A phenylalanine on a helix of the target, a BLUF domain-containing protein from Erythrobacter, offered a greasy landing spot in a site bordered by basic residues. The binder was a 90-residue minibinder. All structures and outcomes here are model predictions, and experiments might show something different.

Target: MAFTNPVMLQVIYSSKAASQIGPGDVFRIIQQSARNNGKAGLTGFLIYQNGRFFQVLEGEKPPIDDVMRRVERDPRHSAITIISRREIDERAFPAWRMKRLCTQEVPGPLREIAPELEMAPPPIRSAATRFLAALQD

Starting binder: MSMEERKKVREARKKRLEKELERLLKRLKANEKEMKELKENGGGGGNSERMRKLKKEKRRLQRIFNKLMQMLFELVEEEEEEEEAEEAEQ

Co-folded model of the target and the binder:
């Protein structure tokens, strides 16, 4: 495969829902974001846990940059943390355009959220595990 | 069941789940408000027991919230898959 023209990126980030956003509003925010990202040709997933978001985006550089600019400007998000941004050879989640996941306050192993996460590349598994464990603190 | 009937059933389920989510939101907001008031008013012994009960209820409501959200996510993902299939046939 030749990757010479489009740059394939993977971004991992976390954020918090703004304090005025209630749980009911969260569904609409997630659905709008995931639907728009999927239509832009991005793959990956989102985990929502008690006011916090964890997201993996995979795709070409221009759509990823557009999404990240929108997230940084969106008053419904705060405390945005870029965990990783790297070039990748192939998508880790090519069938997920964009999977929505939600989990309990107390995390179990990643496979309880989605079996596909157990087989994810180590950087993604490590970042997701740290994100989920932080709520327990 | 026809495709049209499946879409109608899915829309009805989605609406019912959204109403349940709204009711749950109200309960979570009330729970959070009472916890905040207890912290601001300072605690006697009775406030400690009430705080424990509020935290237990919050965890229960959060589990229900997560389940409702997962069910809604599955419905909208099905909807999107159908839209993609219909577009590909055109």

## Design 1: positions 25 and 76

The binder substitutions p.Leu25His/p.Val76Gly were predicted to stabilize the complex greatly. His25, in the first helix, lay against target Pro23 as leucine had. In the second helix, Val76 had rested on target Gln31, whereas glycine only grazed that area.

Binder Lys14 gained target Phe27, binder Leu21 reached Pro23, and binder Met69 swapped Phe27 for Pro23, although contacts with target Tyr48 and Gln31 were lost. Removing the valine may have let the helices settle differently, but neither substitution was tested alone. Both were kept.

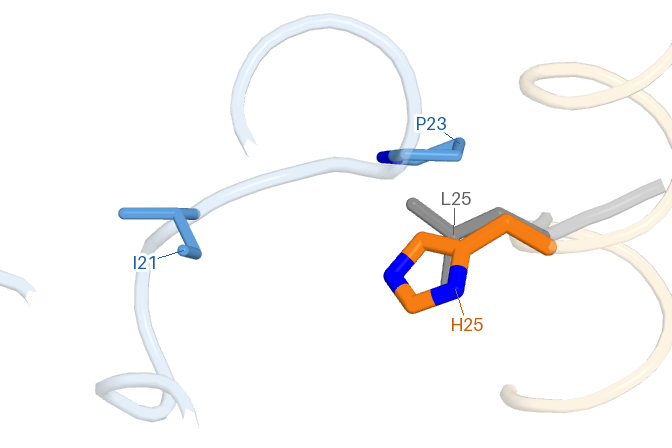
p.Leu25His near target Ile21 and Pro23, with the old binder overlaid on the new pose, the old side chain gray, the new one orange and target residues blue. In every panel, a dashed line is a polar contact in that particular model; the text follows the consensus of the predictions, so the two can differ.

## Design 2: positions 70 and 73

Computed binding went up with p.Gln70Gly/p.Phe73Leu. Binder Gln70 had hydrogen-bonded to the backbone of target Arg100 and Cys102, which glycine could not do. Leu73 retained the phenylalanine's contacts with target Phe27, Ile30 and Arg100, but no longer reached Tyr48, Leu101 or Cys102.

Nearby, binder Asn66 traded a hydrogen bond to target Thr103 for one to Asn50, and binder Arg63 met target Glu105. Less bulk may have improved the overall fit. This became the best design so far, with all four substitutions carried forward.

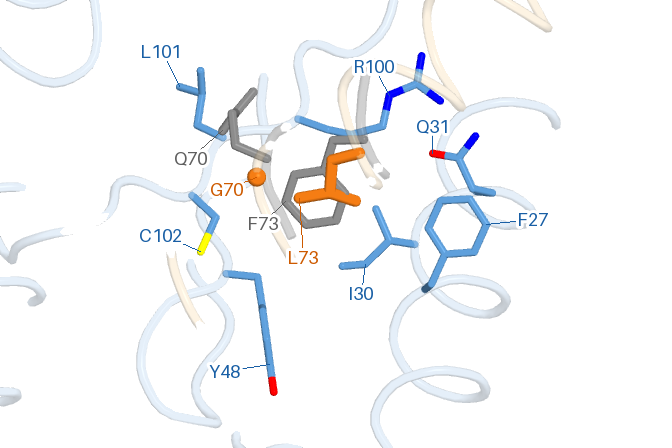
p.Gln70Gly/p.Phe73Leu with target Phe27, Ile30, Arg100 and Cys102.

## Design 3: positions 69 and 76

With p.Met69Phe/p.Gly76Phe, the binder was predicted to bind more weakly than the best design so far. Met69 had fitted among target Pro23, Val26, Tyr48 and Cys102; the ring gave up Pro23 and added Phe27 and Ile30. Phe76 lay on target Phe27 and Gln31, replacing glycine's backbone hydrogen bond to Gln31. Binder Lys14, Glu18 and Leu73 each lost a partner, suggesting that the rings crowded the interface. The pair was dropped.

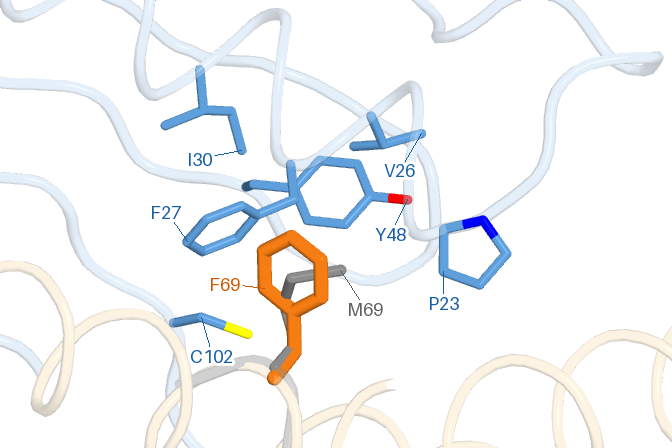
p.Met69Phe among target Pro23, Val26, Phe27, Ile30, Tyr48 and Cys102.

## Design 4: positions 67 and 82

p.Lys67Arg/p.Glu82Asp left computed binding about level and was not kept. Binder Arg67 leaned on target Gln104 just as lysine had, and position 82 had no lasting target contact with either acid. Both swaps preserved charge.

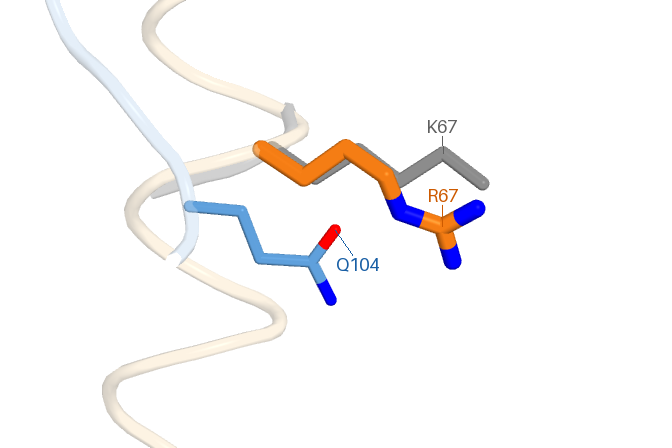
p.Lys67Arg beside target Gln104.

## Design 5: positions 63 and 80

The prediction hardly moved for p.Arg63Tyr/p.Glu80Met. Binder Tyr63 still touched target Gln104 but lost arginine's salt bridge to Glu105. Met80 exchanged a salt bridge with target Arg100 for packing against Ala34 and Arg35. These ion pairs may have been worth little, or the new packing compensated. Neither substitution was retained.

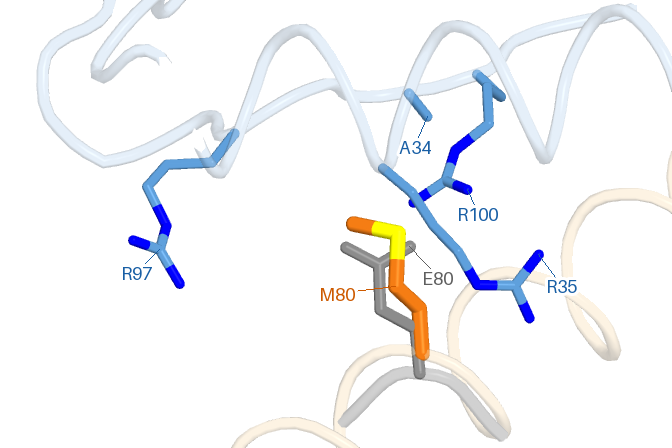
p.Glu80Met near target Ala34, Arg35, Arg97 and Arg100.

## Design 6: positions 18 and 72

p.Glu18Tyr/p.Leu72Phe came out behind in the prediction and was discarded. Binder Tyr18 rested on target Gly24 instead of forming glutamate's salt bridge with Arg28. Phe72 contacted target Phe27, as leucine already had, so the larger side chain found no new partner. Either substitution could have caused the decline.

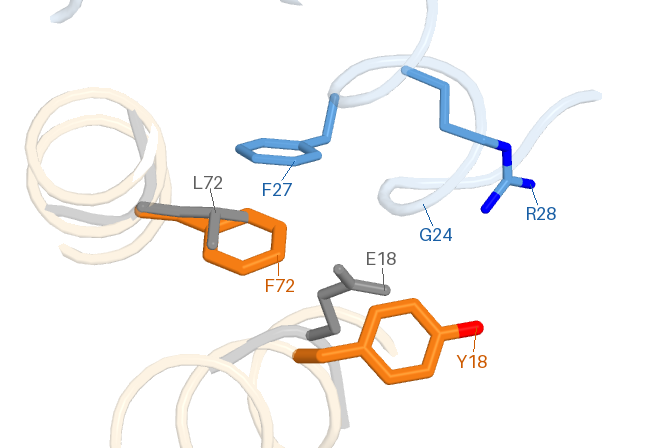
p.Glu18Tyr/p.Leu72Phe with target Gly24, Phe27 and Arg28.

## Design 7: positions 18 and 73

Computed binding fell sharply with p.Glu18Asp/p.Leu73Asn, so neither was kept. The shorter binder Asp18 no longer paired with target Arg28. Asn73 stayed against target Ile30 and Arg100 and hydrogen-bonded to Gln31, but lost Phe27, while binder Gly76 lost its own bond to Gln31. A polar amide was probably a poor replacement for leucine on this hydrophobic patch.

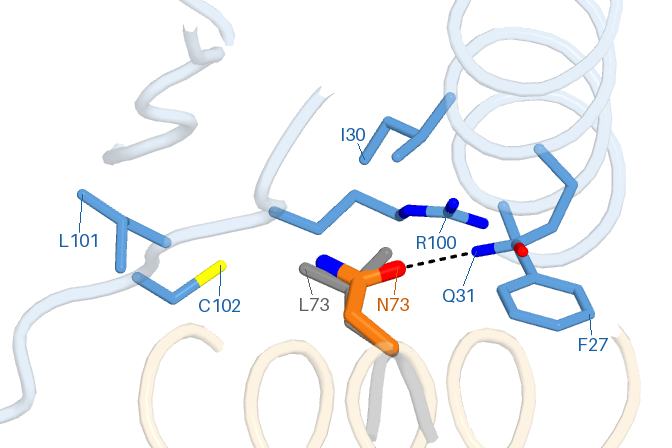
p.Leu73Asn with target Phe27, Ile30, Gln31 and Arg100.

## Design 8: positions 21 and 58

p.Leu21Val/p.Lys58Arg was predicted to destabilize the complex severely and was set aside. Binder Val21 still touched target Pro23, and Arg58 lost only lysine's marginal contact with target Asp137. Farther away, binder Arg63 and Asn66 lost their links to target Glu105 and Asn50. Valine is shorter than leucine and less suited to helices, so it may have altered how the binder sat.

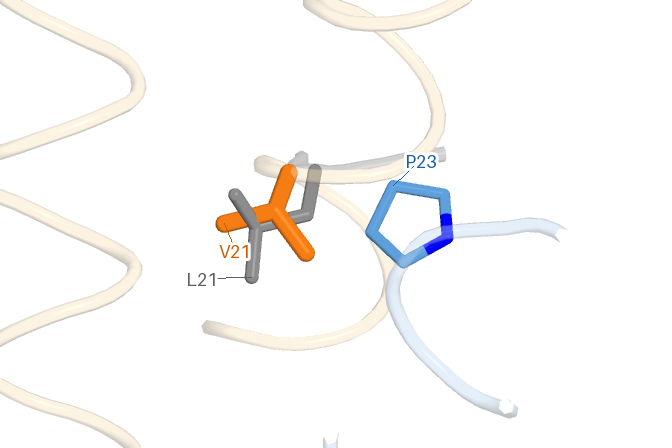
p.Leu21Val beside target Pro23.

## Design 9: positions 69 and 84

The p.Met69Val/p.Glu84Tyr binder was predicted to bind far more weakly and was not pursued. Of methionine's target partners, Val69 kept Tyr48 but lost Pro23, Val26 and Cys102, plausibly leaving a hydrophobic hollow underfilled. Tyr84 lay against target Arg97 without glutamate's salt bridge, which may have added to the cost.

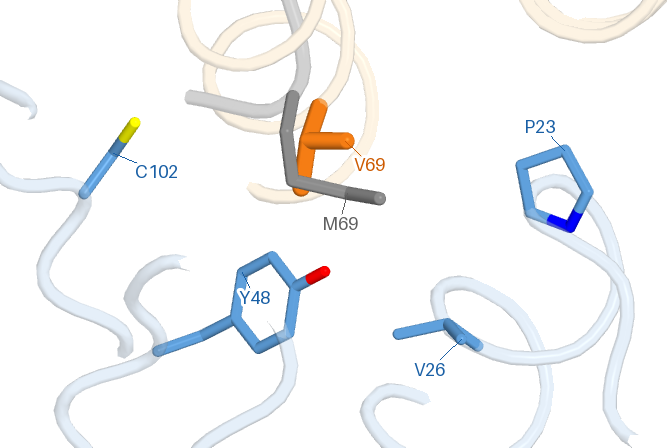
p.Met69Val with target Pro23, Val26, Tyr48 and Cys102.

## Design 10: positions 62 and 77

p.Gln62Asn/p.Glu77Asp finished far behind in the prediction and was dropped. Each substitution shortened a binder side chain by one carbon. Asn62 lost glutamine's hydrogen bond to target Asn50. Glu77 had formed salt bridges with target Lys99 and Arg100 and bonded to the Arg100 backbone; aspartate kept only the Arg100 salt bridge. Reach apparently mattered at one or both positions.

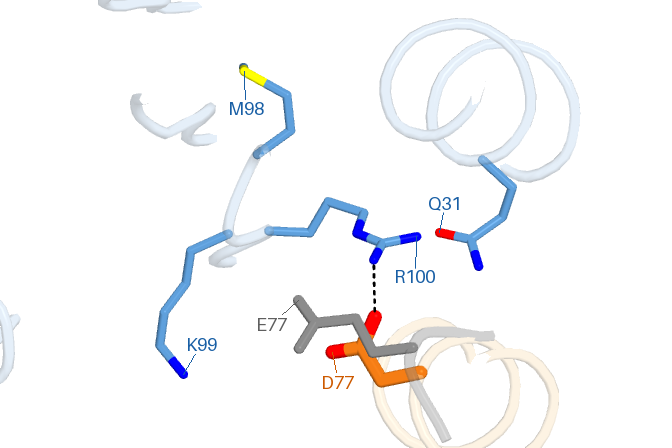
p.Glu77Asp near target Gln31, Met98, Lys99 and Arg100.

## Design 11: positions 65 and 84

For p.Phe65Pro/p.Glu84Gln, computed binding went down steeply, and both were discarded. Binder Pro65 lost the ring's contact with target Pro23, and neighboring Asn66 shifted off target Cys102 and Gln104. Proline lacks the backbone NH that a helix needs, making distortion a likely cause. However, neutral Gln84 also gave up the salt bridge to target Arg97.

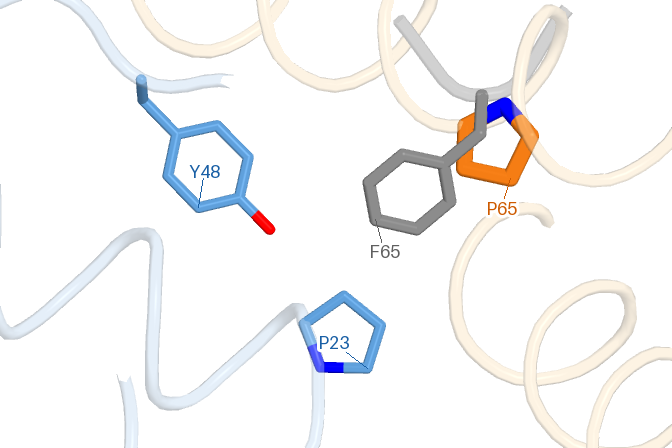
p.Phe65Pro with target Pro23 and Tyr48.

## Design 12: positions 21 and 73

p.Leu21Ile/p.Leu73Met was predicted to destabilize the complex substantially and was not retained. Binder Ile21 still met target Pro23, while Met73 kept target Ile30 and Arg100 but exchanged Phe27 for Cys102. These modest changes do not fully explain the drop, although it echoed both the branching near the backbone of Val21 and the loss of Phe27 by Asn73.

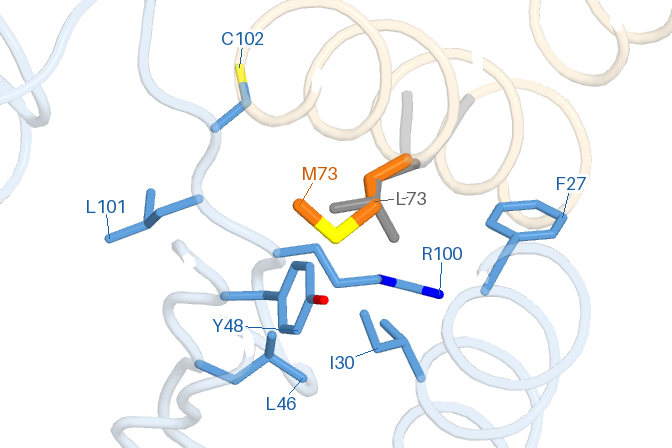
p.Leu73Met among target Phe27, Ile30, Arg100 and Cys102.

## Design 13: positions 1 and 86

Predicted binding was essentially unchanged by p.Met1Leu/p.Glu86Leu. These positions, near opposite ends of the binder, made no persistent target contact before or after. The best design so far stood.

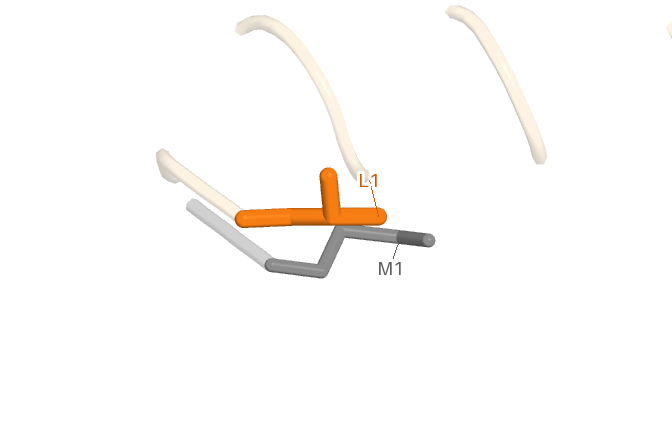
p.Met1Leu, with no target residue close enough to be drawn.

## Design 14: positions 18 and 58

p.Glu18Leu/p.Lys58Arg came out roughly even in the prediction and was not adopted. Binder Leu18 only brushed target Pro23 and Gly24, having lost the Arg28 salt bridge, and Arg58 again had no steady partner. That salt bridge therefore looked dispensable, shifting suspicion toward Phe72 in design 6 and Asn73 in design 7. Tolerance of Arg58 likewise implicated Val21 in design 8.

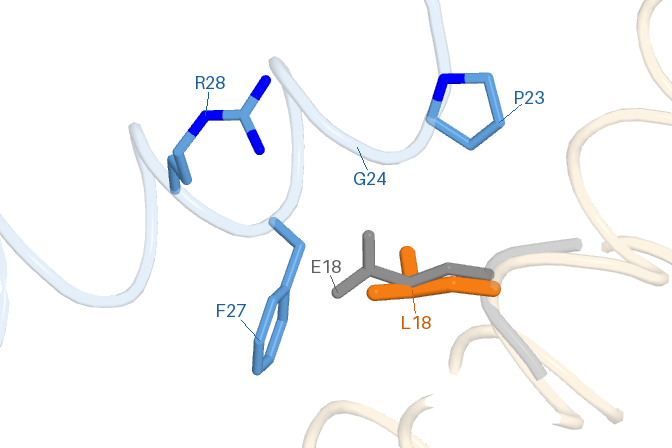
p.Glu18Leu near target Pro23, Gly24, Phe27 and Arg28.

## Design 15: positions 63 and 72

With p.Arg63Asn/p.Leu72Thr, the binder was expected to bind much more weakly, and the pair was dropped. Binder Asn63 replaced the salt bridge to target Glu105 with a hydrogen bond to its backbone and left Gln104. Thr72 still touched target Phe27. Since design 5 had tolerated losing that salt bridge, the small, polar threonine against an aromatic ring was the likelier culprit.

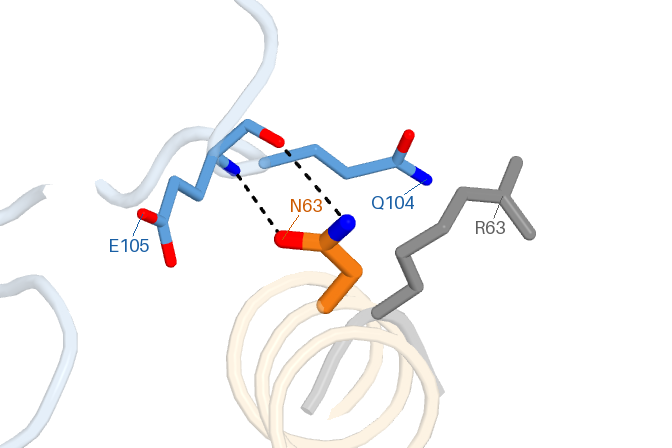
p.Arg63Asn beside target Gln104 and Glu105.

## Design 16: positions 14 and 76

p.Lys14Arg/p.Gly76Asn landed far behind in the prediction and was discarded. Binder Lys14 had lain on target Phe27, and the Gly76 backbone had bonded to target Gln31. The new complex could not be placed reliably, so its contacts offer no explanation. Crowding at position 76 would fit the earlier designs but remains a guess.

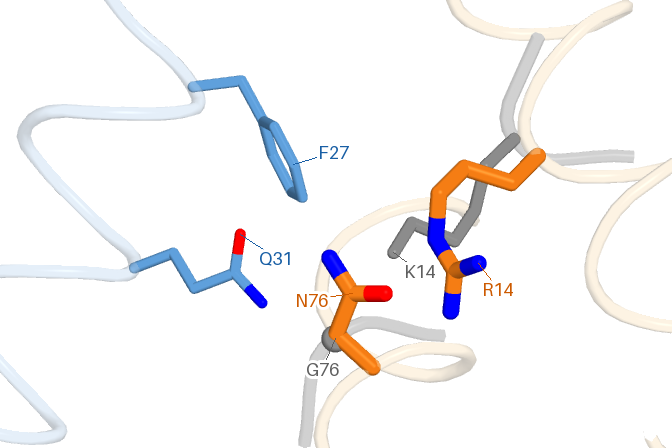
p.Lys14Arg/p.Gly76Asn with target Phe27 and Gln31.

## What this target wants

Design 2 was the best overall, carrying p.Leu25His/p.Gln70Gly/p.Phe73Leu/p.Val76Gly. It was predicted to bind far more tightly than the starting binder, with a confidently modelled interface.

Final binder: MSMEERKKVREARKKRLEKELERLHKRLKANEKEMKELKENGGGGGNSERMRKLKKEKRRLQRIFNKLMGMLLELGEEEEEEEEAEEAEQ

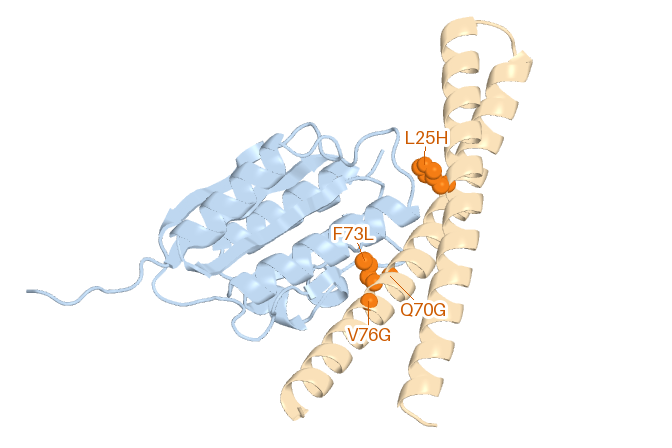
The whole final complex, with the target pale blue, the binder pale orange and side chains that differ from the start as orange spheres.

The predictions favor a closely fitted hydrophobic center: binder Leu72 and Leu73 against target Phe27, Met69 reaching across target Pro23, Val26, Tyr48 and Cys102, and Leu21 and Phe65 on Pro23. They favor glycine at binder positions 70 and 76 alongside His25, though every substitution was tested in a pair. Around that center, they favor long polar side chains, with binder Gln62 reaching target Asn50, Glu77 meeting Lys99 and Arg100, and possibly Glu84 pairing with Arg97. The salt bridges from binder positions 18, 63 and 80 appeared replaceable.

The predictions argue against extra aromatic bulk in the center, polar residues at 72 or 73, valine or isoleucine at 21, shortened side chains at 62, 69 or 77, and proline within the second helix.